Designing a minibinder for a Hoeflea STAS/SEC14 domain-containing protein

Target, a STAS/SEC14 domain-containing protein from Hoeflea: MITVLEGYPDDVLAVSFTGTVTANDYETVLVPETSRRVDQHGSIRLLCQMGPEFEAMAPGAMWSDTKLGLSRWSDFERLAFVSDVVWLRDAIMIFAPVLHYPVRTFANAELAQARAWVLEGK

Starting binder, 77 residues: NEEIRRAVREAREAFLAVLRKVKEDEDDEDSEEDEEAVIELWYDVAKLPPAVRRGDAERVVEIARRMVSTARRVLSQ

Backbone model:
């Protein structure tokens, strides 16, 4: 399931991943919320929380995520990932050097720091 | 370890080559082969960090070679 977190400006999309995240979660939540905000603001910042209740990405969600990332390649200003899963944080940082925008990872206990970072200068 | 760093770089480049093909093919034909390859590559990427952290150069090289083989299969179509 993908849930939009409240308390962020409209040009900052904050989401929580819980349980098994599916292609339908991308199509009904993440894609529409990304598209609306990019259309209105030109570029956005993203915060993705994969906390203790996050279980897995379904294969269809992996494909949907790839298509979204490619279609919106230039539309992100910052990405924050909040998770205690060490291998996930390390995997994300493998690709960080090829991105033209900052990507940071935070522990679950550092959600406030992640929020402050995506809100920096706003 | 130089061998591990080289293997990670090759794996990243293989995945990026597939992503470039998928982006170039983003018109109406969803390729089942592209979808399968991208999913396989994500599973392989998930296996790299534990092997790198252990310093398991044989495992990192094995994963990287599998990712390159996946990329070659997709790019040859």
């Amino acid at each position: 399931m993908i849930t939009v977190l409240e308390g962020y400006p409209d040009d900052v999309l904050a989401v929580s991943f819980t349980g098994t995240v599916t292609a339908n979660d991308y199509e009904t939540v993440l894609v529409p919320e990304t598209s609306r905000r990019v259309d209105q603001h030109g570029s956005i910042r993203l915060l993705c929380q994969m906390g203790p209740e996050f279980e897995a990405m379904a294969p269809g969600a992996m494909w949907s995520d790839t298509k979204l990332g490619l279609s919106r390649w230039s539309d992100f200003e910052r990405l924050a990932f909040v998770s205690d899963v060490v291998w996930l944080r390390d995997a994300i940082m493998i690709f960080a050097p090829v991105l033209h925008y900052p990507v940071r990872t935070f522990a679950n206990a550092e959600l406030a720091q992640a929020r402050a970072w995506v809100l920096e200068g706003k | 370890n130089e061998e591990i760093r080289r293997a990670v770089r090759e794996a990243r480049e293989a995945f990026l080559a597939v992503l470039r093909k998928v982006k170039e093919d983003e018109d109406d034909e969803d390729s089942e082969e592209d979808e399968e390859a991208v999913i396989e590559l994500w599973y392989d990427v998930a296996k790299l960090p534990p092997a790198v952290r252990r310093g398991d150069a044989e495992r990192v090289v094995e994963i990287a070679r599998r990712m390159v083989s996946t990329a070659r299969r997709v790019l040859s179509q």

The site is largely helical and hydrophobic. One stretch of the target contributes Pro59, Met62, Trp63, Thr66 and Leu70, and another contributes Trp87, Asp90, Ala91, Phe95 and Val98. The binder covers them with its first two helices. All structures and binding effects described here are computed, not measured. Each candidate is made from the best design so far, called the reference, and compared with it.

1. What does E35K do in the binder's second helix? Prediction: The candidate is about level with the reference by the score and is not kept. Lysine rests against the target's Trp63 just as glutamate does, which suggests that this contact depends little on charge.

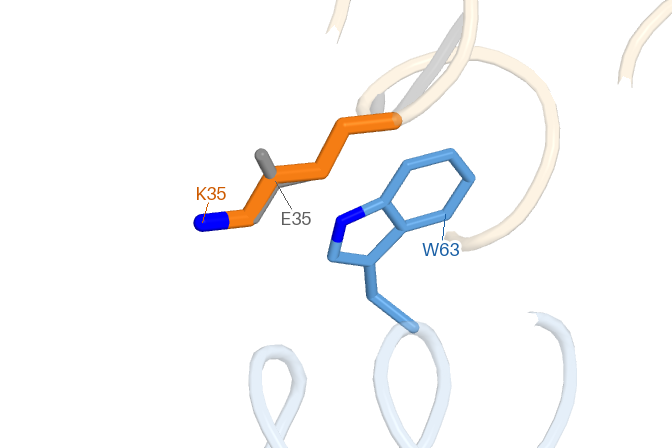
E35K beside target Trp63, with the old side chain gray, the new one orange and the target blue. Dashes in these pictures mark polar contacts in a single prediction; the text counts only contacts that most of the models share.

2. How does L16K in the first helix fare with E35D? Prediction: The pair is far inferior by the score. In the reference, Leu16 grazes target Val98 and Glu35 meets target Trp63, but the candidate has no reliable pose. A charge near Val98 or a shorter reach toward Trp63 could be responsible.

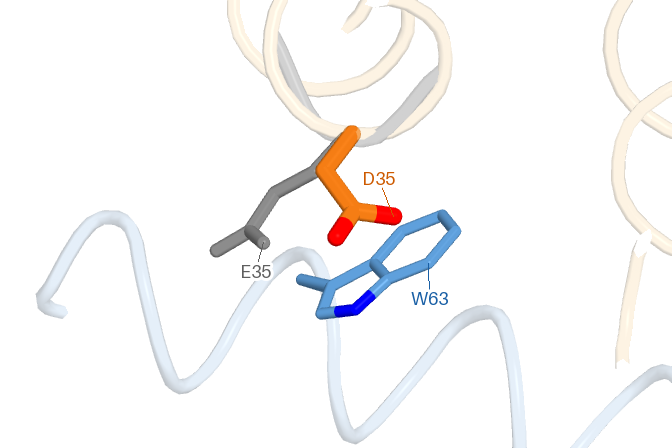
E35D overlaid on the reference pose, beside target Trp63.

3. What follows from W42L and P49D in the second helix? Prediction: By the score, the result is far inferior. Trp42 lies against target Met62 and hydrogen-bonds to Thr66, while Pro49 touches target Trp87, Asp90 and Ala91. The new contacts are uncertain, but leucine cannot supply that hydrogen bond, and aspartate may be repelled by Asp90.

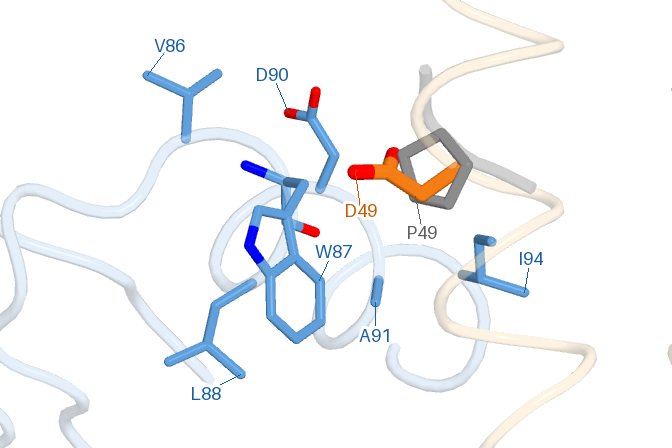
P49D overlaid on the reference pose, among target Trp87, Asp90, Ala91 and Ile94.

4. Does K23L in the first helix change anything? Prediction: The score is essentially unchanged, and the reference stays. Lysine's hydrogen bond to the backbone of target Leu70 gives way to a faint touch, while binder Arg12 gains contact with target Pro97. The bond seems either dispensable or compensated.

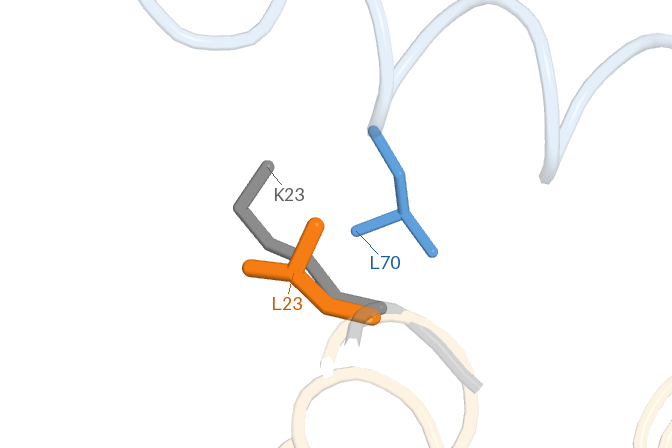
K23L beside target Leu70.

5. What if the first helix takes F15D and V22E? Prediction: This candidate is inferior by a wide margin. Phe15 normally meets target Phe95, and Val22 meets target Trp63 and Leu70. With both turned into acids, no dependable pose emerges, probably because burying charge against these nonpolar side chains is costly.

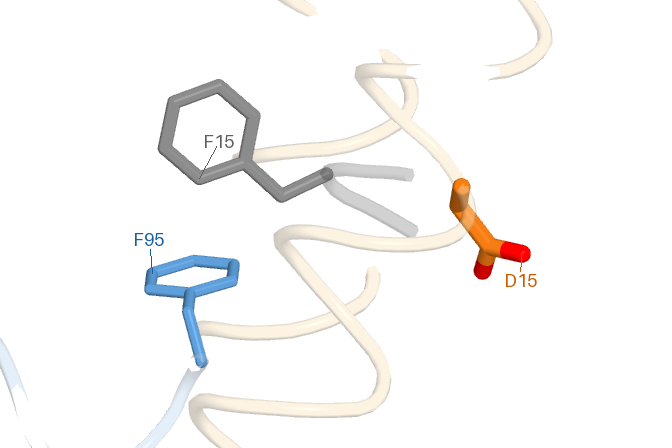
F15D overlaid on the reference pose, beside target Phe95.

6. How does V38E alone compare? Prediction: It is far inferior by the score. Val38, in the second helix, fits against target Trp63 and Thr66, and the glutamate version cannot be placed reliably. A longer, charged side chain apparently suits this spot poorly.

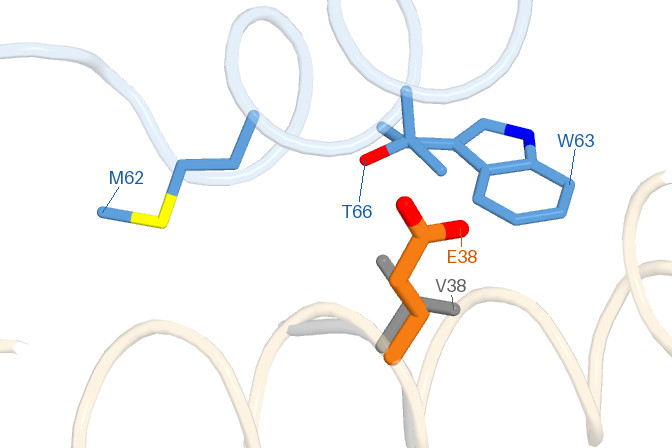
V38E overlaid on the reference pose, with target Met62, Trp63 and Thr66.

7. What comes of pairing R12Y with E35L? Prediction: The score marks the pair as greatly inferior. Arg12, in the first helix, lies along target Phe95 and Val98, and Glu35 along target Trp63. Both replacements are more hydrophobic, yet the pose becomes uncertain, and the contacts do not explain why.

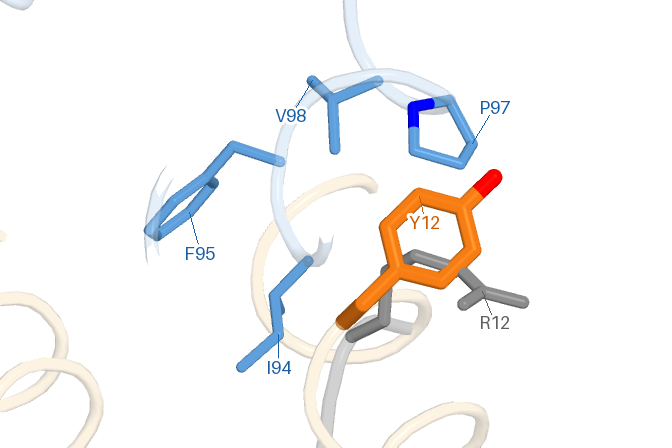
R12Y with target Ile94, Phe95, Pro97 and Val98.

8. Where do A46V and R53F, both in the second helix, leave the design? Prediction: They leave it far inferior by the score, without a trustworthy pose. Ala46 sits against target Trp87, and Arg53 forms a salt bridge with target Asp90. Valine may crowd the ring, and phenylalanine cannot pair with the acid, but the two effects are not separated.

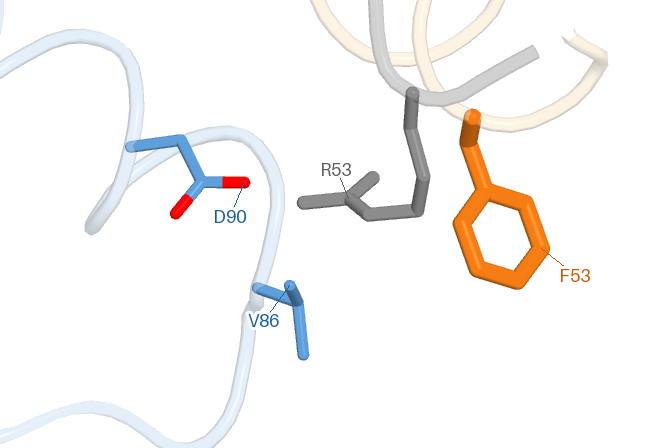
R53F overlaid on the reference pose, with target Val86 and Asp90.

9. What is the effect of V45M in the second helix? Prediction: The candidate is superior by the score and becomes the reference. Methionine keeps valine's contact with target Phe95, and binder Ala11 now touches that ring too. The longer, flexible side chain plausibly lets the binder settle more closely around it.

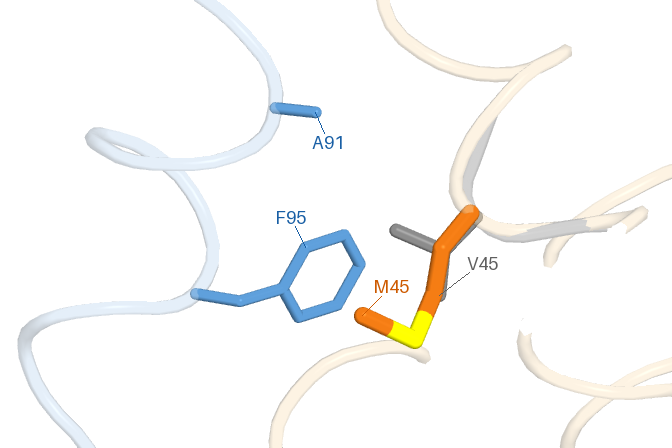
V45M with target Ala91 and Phe95.

10. How do W42Y and P50R fare together? Prediction: The pair is superior by the score, and both are carried forward. In the reference, Trp42 touches target Met57, Met62 and Asp65 and hydrogen-bonds to Thr66 and the Met62 backbone. Tyr42 stays against Met62 and hydrogen-bonds to Asp65 and Thr66. Further along the second helix, Pro50 touches target Trp87, whereas Arg50 finds no lasting partner. The new bond to Asp65 may explain the gain, though neither replacement is tested alone.

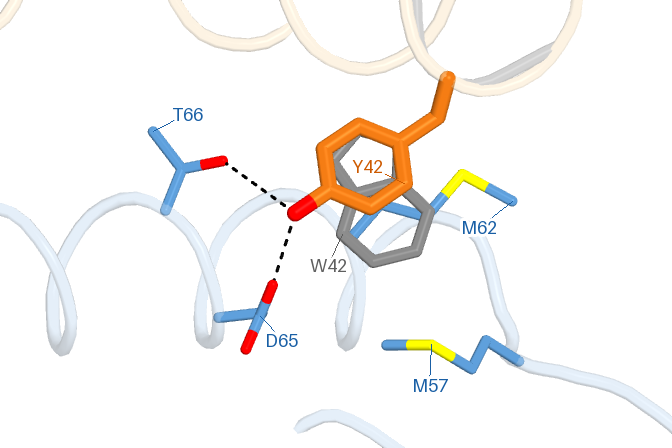
W42Y with target Met57, Met62, Asp65 and Thr66.

11. What happens with V8M and V38L? Prediction: A far inferior score results, and the binder's placement is unclear. Val8, in the first helix, only brushes target Ile94, while Val38 sits against target Trp63 and Thr66. Taken with V38E, this hints at limited room at position 38, although V8M may contribute.

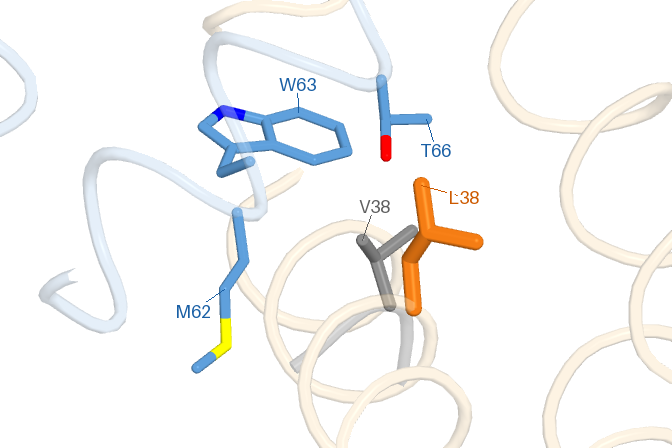
V38L overlaid on the reference pose, with target Met62, Trp63 and Thr66.

12. What does M45E do? Prediction: It makes the design far inferior by the score. Met45 lies against target Phe95, and no convincing pose remains with glutamate. Since the two side chains are similar in length, charge beside the aromatic ring is the likely problem.

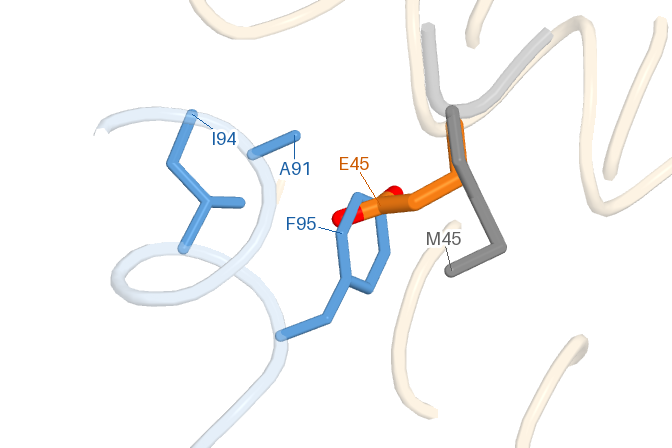
M45E overlaid on the reference pose, with target Ala91, Ile94 and Phe95.

13. How does a candidate with F15L and Y42R compare? Prediction: By the score it is greatly inferior, and its contacts cannot be assigned. In the reference, Phe15 covers target Phe95 and Val98, and Tyr42 engages target Met62, Asp65 and Thr66. Arginine can donate hydrogen bonds but may lack the fit of an aromatic ring. The part played by Leu15 is unknown.

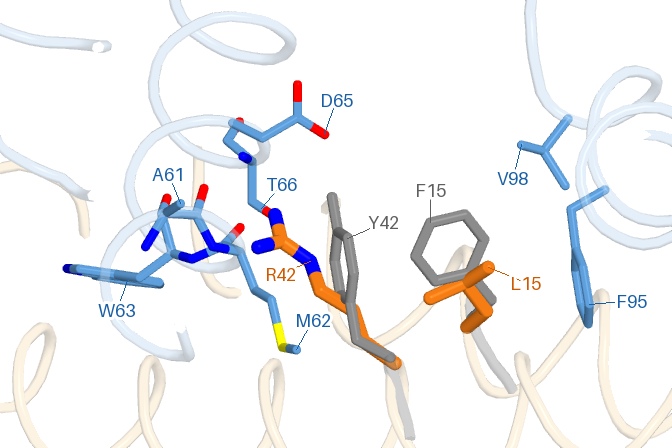
Y42R and F15L overlaid on the reference pose, with target Met62, Asp65, Thr66, Phe95 and Val98.

14. What about Y42F by itself? Prediction: This replacement is far inferior by the score and leaves the pose in doubt. Phenylalanine retains the ring that meets target Met62 but has no hydroxyl to offer Asp65 or Thr66. Tryptophan and tyrosine are both accepted, so the position appears to need a ring that also donates a hydrogen bond.

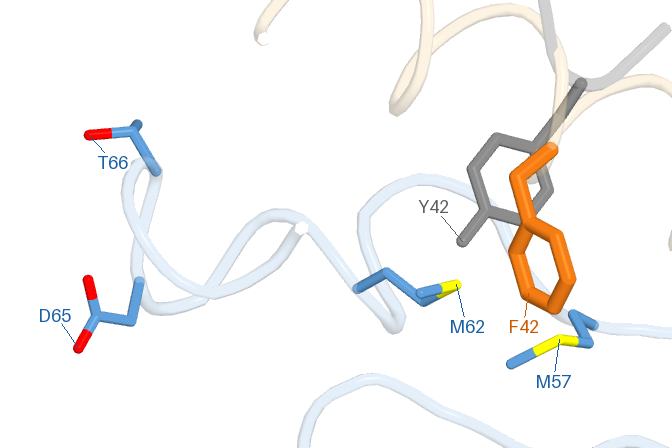
Y42F with target Met57, Met62, Asp65 and Thr66.

15. What results from F15V with L48M? Prediction: The score rates this candidate superior, and it becomes the reference. Val15 keeps phenylalanine's contacts with target Phe95 and Val98. In the second helix, Leu48 touches target Phe95, and Met48 reaches Ile94 as well. Binder Val52 also meets Ile94, while Tyr42 loses its bond to target Thr66. A smaller residue at 15 and a flexible one at 48 may fit this patch better, but neither can be credited alone.

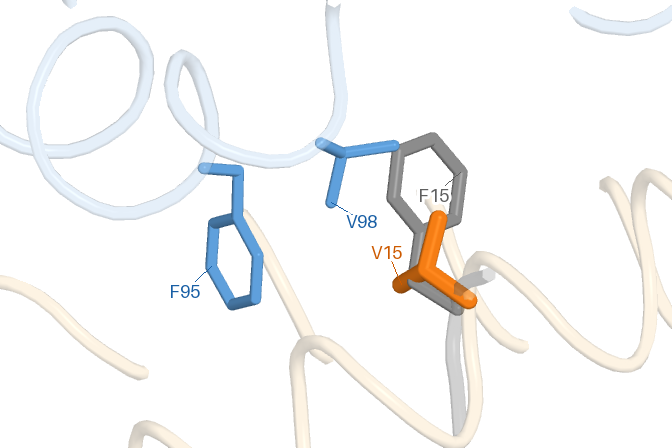
F15V with target Phe95 and Val98.

16. How do L16R and E35Q affect the design? Prediction: The candidate is inferior by the score and is not kept. Arg16 retains leucine's contact with target Val98 and adds a hydrogen bond to the Pro97 backbone, and Gln35 stays on target Trp63. However, binder Leu19 loses contact with target Leu70, which may outweigh the added bond.

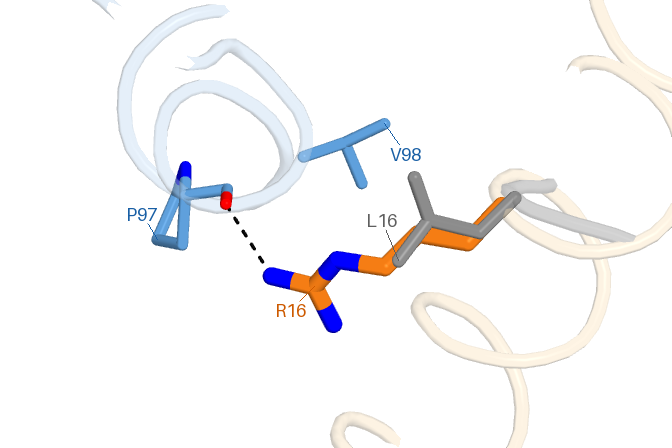
L16R with target Pro97 and Val98.

The best design is candidate 15, which carries F15V, W42Y, V45M, L48M and P50R. It is far superior to the start by the score, and its interface is predicted with confidence.

Final binder: NEEIRRAVREAREAVLAVLRKVKEDEDDEDSEEDEEAVIELYYDMAKMPRAVRRGDAERVVEIARRMVSTARRVLSQ

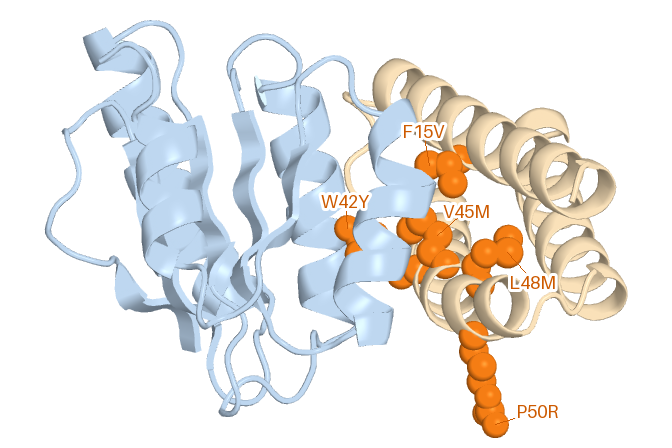
The whole final complex, with the target pale blue, the binder pale orange and the side chains that differ from the start as orange spheres.

The predictions favor a nonpolar cradle around the target's Phe95, Ile94 and Val98. The binder builds it from Ala11, Val15, Leu16, Met45, Met48, Val52 and, in the third helix, Met67, while Arg12 lies alongside and hydrogen-bonds to the backbone of target Ile94. Methionine at binder position 45 has the clearest support, being the only gain made by a single replacement.

Across the site, the predictions favor a hydrogen-bonding aromatic at binder position 42, facing target Met62 and Asp65, and a compact valine at 38, facing target Trp63 and Thr66. They also favor keeping binder Val22 on target Trp63 and Leu70, binder Ala46 and Pro49 on target Trp87, and binder Arg53 paired with target Asp90, though that evidence comes only from double replacements. Binder positions 23 and 35 tolerate leucine and lysine, respectively. The changes to avoid for predicted binding are acids at the nonpolar contacts, especially 38 and 45, loss of the donor at 42, and probably extra bulk at 38.